# Reading side-chain swaps in a minibinder for CheW

The target is the chemotaxis protein CheW from Pseudomonadota.

Target sequence: MAGLAAVSKLAGETVGQEFLIFTLGNEEYGIDILKVQEIRGYDQVTRIANTPAFIKGVTNLRGVIVPIIDLRVKFSQQSVSYDENTVVIVLNFGQRVVGIVVDGVSDVLSLTADQIRPAPEFAVTLATEYLTGLGSLGERMLILVDIEKLLSSEEMSLVDSVAKSV

Starting minibinder: EFERIAREIEEAHRRGDSEGMERLFVEYFRLAHRLGLFGRFDYPPAILRLVENDPEARVAAIRAYVRWLREQ

Nothing here was tested at the bench; all structures and effects on binding are a model's predictions.

## Round 1: F41M, V59M, R63H, Y65M

The starting design is the first parent sequence. On its helix 4, Val59 rests against target Ile33, Tyr65 against target Ile39, and Arg63 against target Val108 while forming a salt bridge with target Glu18. Binder loop residue Phe41 has no steady partner.

The variant underperforms in silico and is dropped. Met59, His63 and Met65 keep the nonpolar contacts and Met41 grazes target Arg40, but the Glu18 bridge disappears. Histidine is shorter than arginine and mostly neutral, which may contribute.

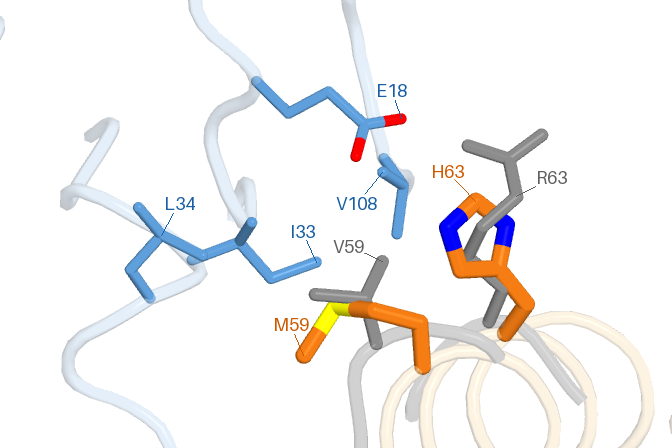
R63H and V59M near target Glu18, Ile33 and Val108, with old side chains in gray, new ones in orange and target residues in blue. In every panel, a dashed line is a polar contact in that particular model; the text goes by what most predictions agree on, which may be fewer bonds.

## Round 2: E56R, L69M

Both swaps lie on binder helix 4, where Glu56 has no lasting target contact and Leu69 only brushes target Val87 and Val105.

This pair outperforms the parent sequence in silico and replaces it. Met69 settles against target Asn85 and Val105, and binder Val66 also reaches Val105. Flexible methionine may fit here better than branched leucine, although Arg56, still without a partner, could help through overall charge.

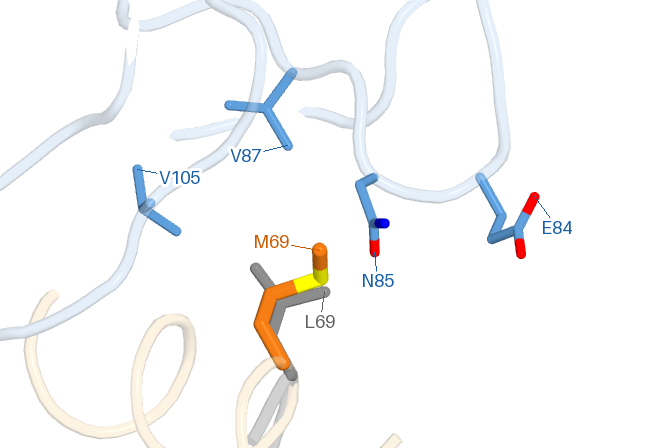
L69M beside target Asn85, Val87 and Val105.

## Round 3: R56Q, V66L

Binder Arg56 makes no steady contact, whereas Val66 nestles against target strand residues Val105, Asp107 and Val108.

In silico, the result underperforms, so the parent sequence stays. Leu66 trades target Val108 for Ile39, binder Met69 loses its packing, and binder Tyr65 loses a hydrogen bond to the target Gly41 backbone. The larger leucine may disturb how the helix sits.

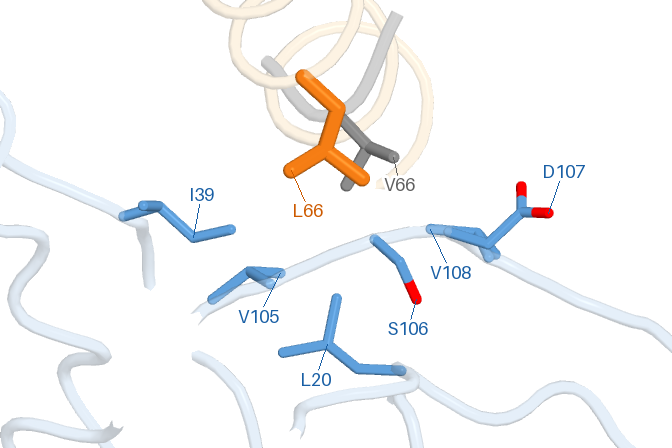
V66L among target Ile39, Val105, Asp107 and Val108.

## Round 4: R56W, V66S

The same binder positions change: unpartnered Arg56, and Val66 on target Val105, Asp107 and Val108.

These swaps underperform in silico and are discarded. Ser66 retains only Asp107, though binder Arg70 gains contact with target Ser106. Small, polar serine probably covers the target valines poorly, but, as in round 3, losing Arg56 could also matter.

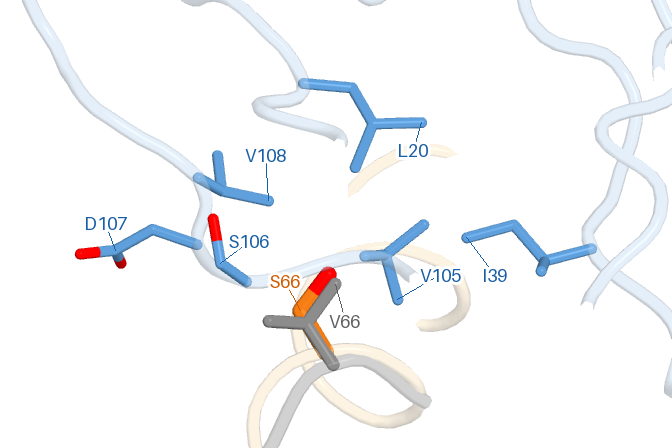
V66S facing target Val105, Asp107 and Val108.

## Round 5: R40E, L48E, P55F, R63H

Binder loop residue Arg40 pairs with target Asp43, and Leu48 on helix 3 leans on target Arg62. On helix 4, Pro55 skims target Leu34 and Arg63 engages target Glu18 and Val108.

The design underperforms by a wide margin in silico and is set aside. The model cannot place it reliably, so there are no new contacts to read. Removing arginines that pair with target acids is one plausible cause.

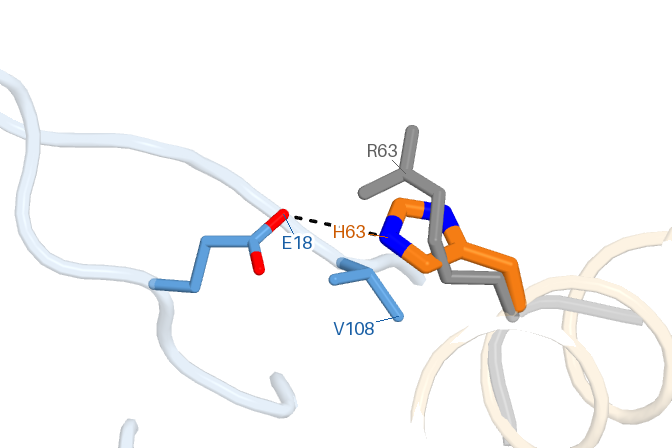
R63H with target Glu18 and Val108.

## Round 6: F38L, Y43P, V59I, M69P

In the binder loop, Phe38 lies against target Gly41 and Tyr43 lacks a steady partner. Binder Val59 touches target Ile33, and Met69 touches target Asn85 and Val105.

The parent sequence holds, as this combination underperforms in silico. Ile59 keeps Ile33 and Pro43 grazes target Arg62, but Leu38 and Pro69 make no lasting contact. Binder Arg70 also loses its salt bridge to target Asp107. Proline cannot donate a backbone hydrogen bond and may distort the end of helix 4.

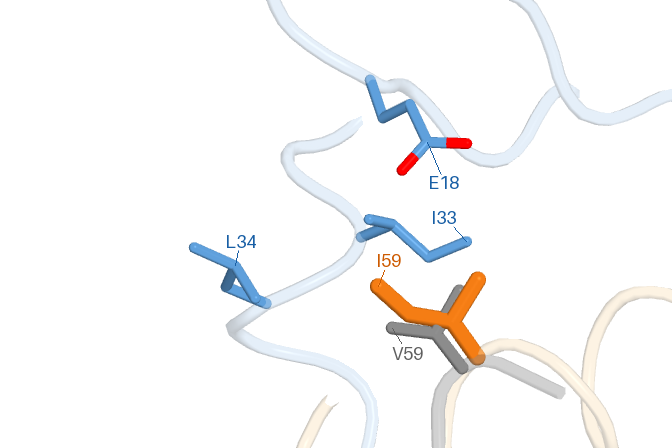
V59I near target Ile33 and Leu34.

## Round 7: R56M, R63Y, R70Y

Three arginines leave binder helix 4. Arg56 has no steady partner, Arg63 pairs with target Glu18 and touches Val108, and Arg70 pairs with target Asp107.

The variant underperforms severely in silico and is not kept. Tyr63 holds Val108 and hydrogen bonds to Glu18, Tyr70 just reaches target Ser106, and Met56 remains unengaged. Neutral tyrosines seem to be poor substitutes for positive charges opposite these acids.

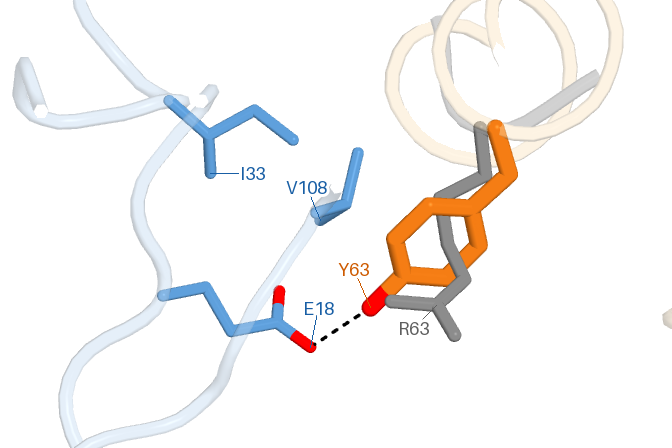
R63Y alongside target Glu18, Ile33 and Val108.

## Round 8: Y28M, L50I, V59I

Binder Tyr28 on helix 2 and Leu50 on helix 3 have no persistent target contacts, while Val59 sits on target Ile33.

Together the swaps outperform in silico, giving a new parent sequence. Ile59 still meets Ile33, and Met28 and Ile50 stay off the interface. The only addition is a normally unfavorable approach of binder Asp42 to target Glu38, so the contacts do not explain the gain.

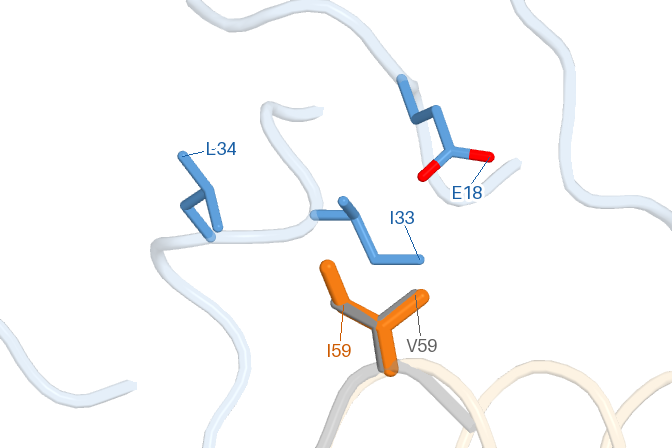
V59I with target Glu18, Ile33 and Leu34.

## Round 9: F41N, D42N, R63T, V66A

In the binder loop, the Phe41 backbone hydrogen bonds to target Arg40, and Asp42 bridges target Arg40 and Arg62. Binder Arg63 engages target Glu18 and Val108, and Val66 covers target Val105, Asp107 and Val108.

In silico this design greatly underperforms the parent sequence, which is retained. No dependable binding arrangement emerges. Neutralizing charges in both loop and helix while shrinking a nonpolar side chain probably removes too much at once.

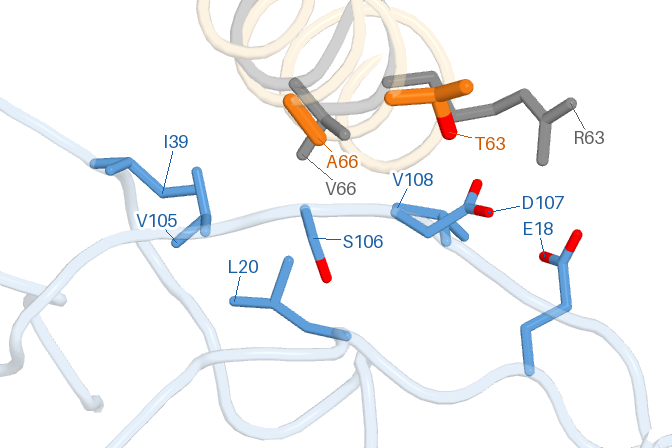
V66A and R63T opposite target Glu18, Val105, Asp107 and Val108.

## Round 10: G39E, R63I, R70H

Binder loop residue Gly39 hydrogen bonds through its backbone to target Arg40. Binder Arg63 and Arg70 pair with target Glu18 and Asp107, respectively.

The swaps are rejected after underperforming heavily in silico. The binder shifts on the target, with Glu39 only skimming target Arg40, Gly41 and Asp43. Ile63 keeps contact with target Val108, and His70 hydrogen bonds to the target Ser106 backbone. The missing salt bridges may be responsible, as may an acidic side chain replacing glycine near Asp43.

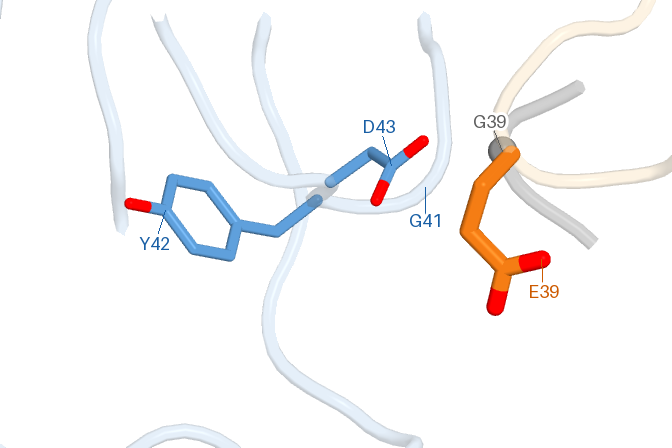
G39E next to target Gly41, Tyr42 and Asp43.

## Round 11: E11A, F38L, M69P

Neither Glu11 on binder helix 1 nor Phe38 has a steady partner in this parent sequence. Met69 contacts target Asn85 and Val105.

This set underperforms in silico and goes no further. Leu38 gains a backbone hydrogen bond with target Gly41, while Ala11 and Pro69 make no stable contact. As in round 6, binder Arg70 loses target Asp107, strengthening the suspicion that proline disrupts the helix end.

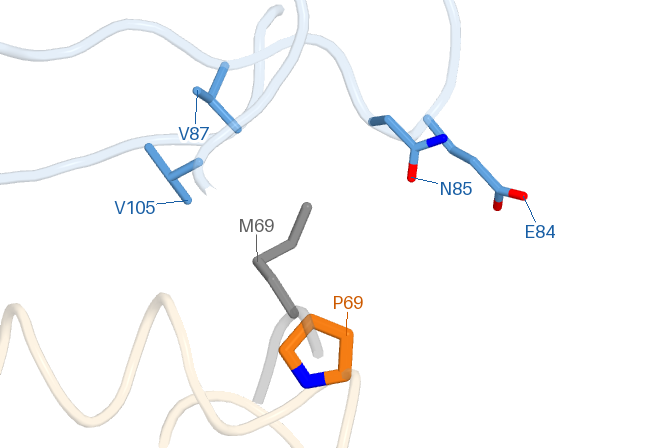
M69P near target Asn85, Val87 and Val105.

## Round 12: R40Y, I62L, R63E

Binder Arg40 now only brushes target Asp43. On helix 4, Ile62 lies against target Ile33 and Val36, and Arg63 meets target Glu18 and Val108.

The variant underperforms in silico, leaving the parent sequence unchanged. Tyr40 grazes target Arg40, and Leu62 adds target Glu38 and Ile39 to its contacts. Glu63, however, puts negative charge beside Glu18, and that repulsion may outweigh the broader packing.

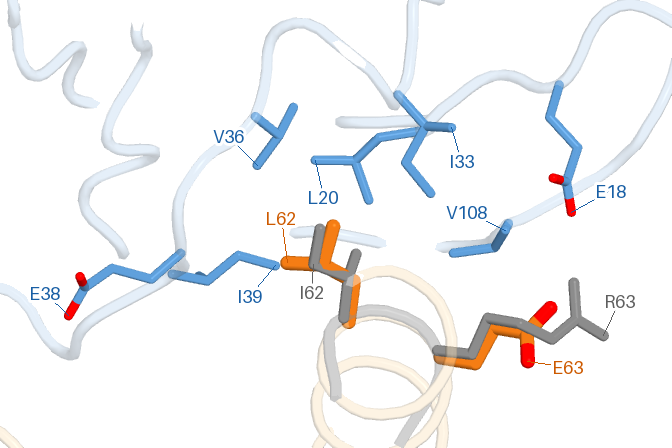
I62L and R63E amid target Glu18, Ile33, Val36 and Ile39.

## Round 13: F38L, R58N, A60V, W68M

On binder helix 4, Arg58 rests against target Gln37. Ala60 and Trp68 on that helix, like loop residue Phe38, have no steady target contact.

The new design outperforms in silico and becomes the parent sequence. Asn58 hydrogen bonds to the backbone of target Val36 and Gln37, and Leu38 bonds backbone to backbone with target Gly41. Val60 and Met68 stay off the interface. Binder Tyr65 trades target Val87 for Arg40, and Met69 loses target Val105. Asparagine's short amide plausibly suits exposed backbone, though no swap can be credited alone.

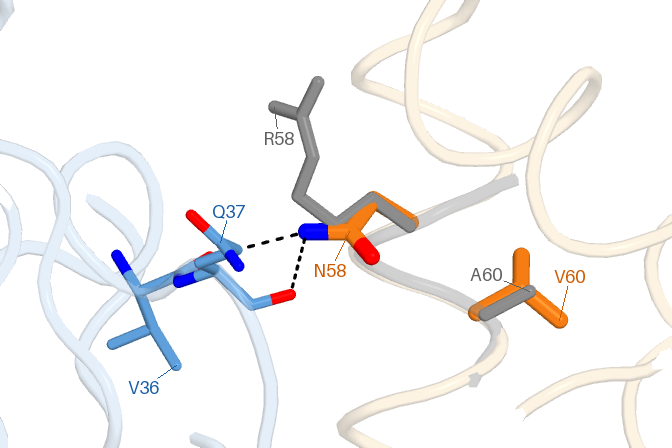
R58N and A60V with target Val36 and Gln37.

## Round 14: L38N, R40Q, D42I, V66L

Binder Leu38 bonds to the target Gly41 backbone, binder Arg40 skims target Arg40 and Asp43, and Asp42 bridges target Arg40 and Arg62. Binder Val66 covers target Val105, Asp107 and Val108.

The combination underperforms in silico and is abandoned. Asn38 touches Gly41 and Gln40 hydrogen bonds to Asp43, but Ile42 engages neither arginine. Leu66 again exchanges Val108 for target Ile39. Lost charge pairing and extra bulk at binder position 66 are both likely contributors.

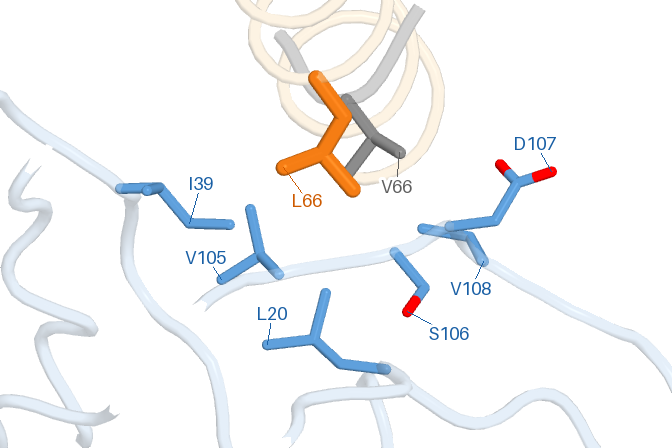
V66L beside target Ile39, Val105, Asp107 and Val108.

## Round 15: I59M, R63L

Binder Ile59 contacts target Ile33, while Arg63 pairs with target Glu18 and lies along Val108.

In silico the pair underperforms sharply, and the parent sequence stands. Met59 and Leu63 preserve the nonpolar contacts, yet the Glu18 bridge vanishes, as does the one between binder Asp42 and target Arg40. This suggests that packing alone is insufficient at position 63, although Met59 may share the blame.

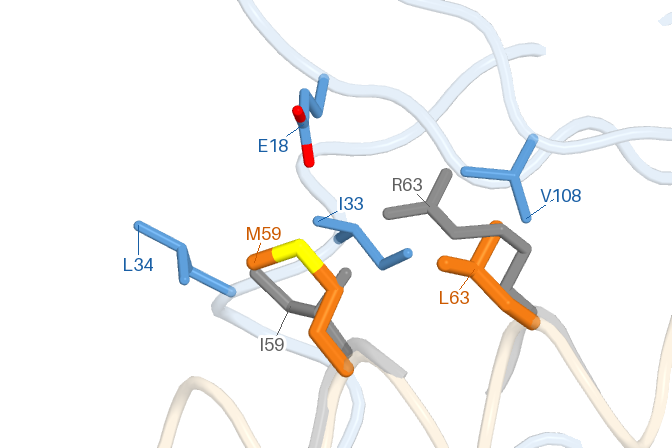
I59M and R63L facing target Glu18, Ile33 and Val108.

## Round 16: R40F, L48E, R63Y

Binder Arg40 lightly touches target Arg40 and Asp43, Leu48 leans on target Arg62, and Arg63 engages target Glu18 and Val108.

These swaps underperform in silico and are not carried forward. Glu48 gains a salt bridge with Arg62, and the Phe40 backbone hydrogen bonds to target Arg40. Tyr63 meets target Leu4 and Val108 but leaves Glu18. The new polar contacts may only partly offset that loss.

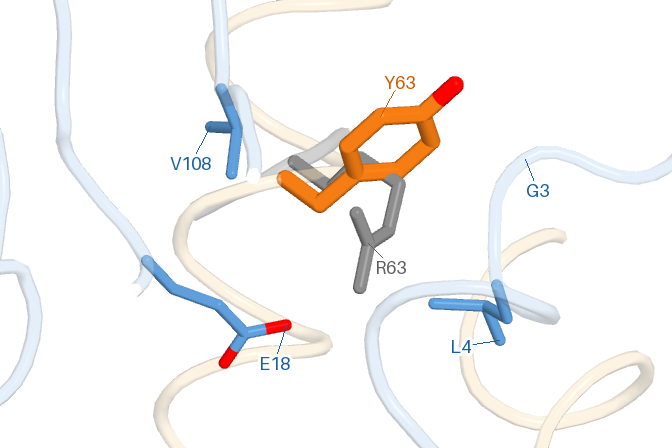
R63Y among target Leu4, Glu18 and Val108.

## Round 17: D42E, N58R

Binder Asp42 bridges target Arg40 and Arg62, and Asn58 bonds to the backbone of target Val36 and Gln37.

The variant roughly matches the parent sequence in silico and does not replace it. Glu42 keeps the salt bridges and adds packing against Arg62, while Arg58 rests on Gln37 without the hydrogen bonds. Either both swaps are nearly neutral or their effects cancel.

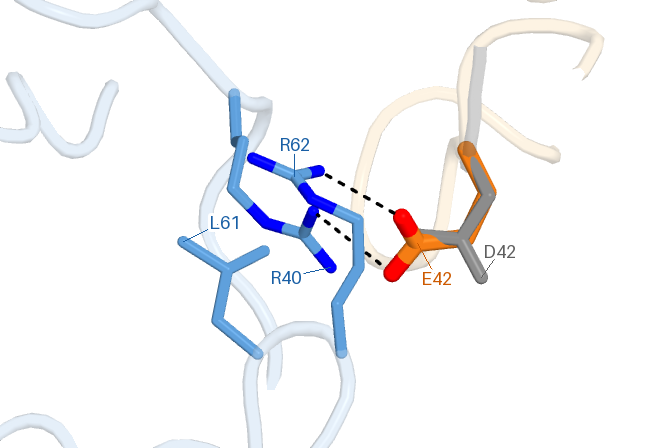
D42E near target Arg40, Leu61 and Arg62.

## What CheW wants from a binder

The best design comes from round 13 and far outperforms the start in silico. It carries Y28M, F38L, L50I, E56R, R58N, V59I, A60V, W68M and L69M.

Final sequence: EFERIAREIEEAHRRGDSEGMERLFVEMFRLAHRLGLLGRFDYPPAILRIVENDPRANIVAIRAYVRMMREQ

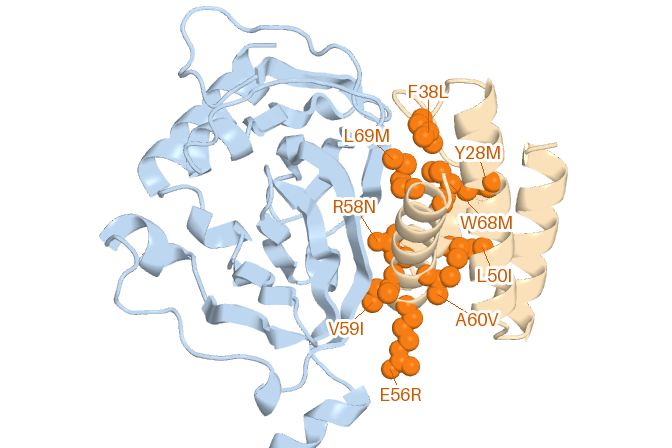
The final complex, with the target in pale blue, the binder in pale orange and side chains that differ from the start as orange spheres.

The predictions favor a binder helix with a nonpolar face flanked by positive charge. Ile59 and Ile62 cover target Ile33, Tyr65 lies over target Ile39 and Arg40, and compact Val66 fits against target Val105 and Val108. Flexible Met69 reaches target Asn85. Binder Arg63 and Arg70 pair with target Glu18 and Asp107, and every design that replaces either arginine underperforms, though always with other swaps present.

They also favor a binder loop whose backbone at Leu38, Gly39 and Phe41 hydrogen bonds to the target strand at Arg40 and Gly41. Binder position 42 appears to need an acid for target Arg40 and Arg62. Binder Asn58 adds hydrogen bonds to the target backbone, but may not be essential.

The modelled results argue against removing those charges, placing proline at binder position 69, or replacing Val66 with leucine, serine or alanine. Extra contacts elsewhere do not rescue designs that give up the Glu18 salt bridge.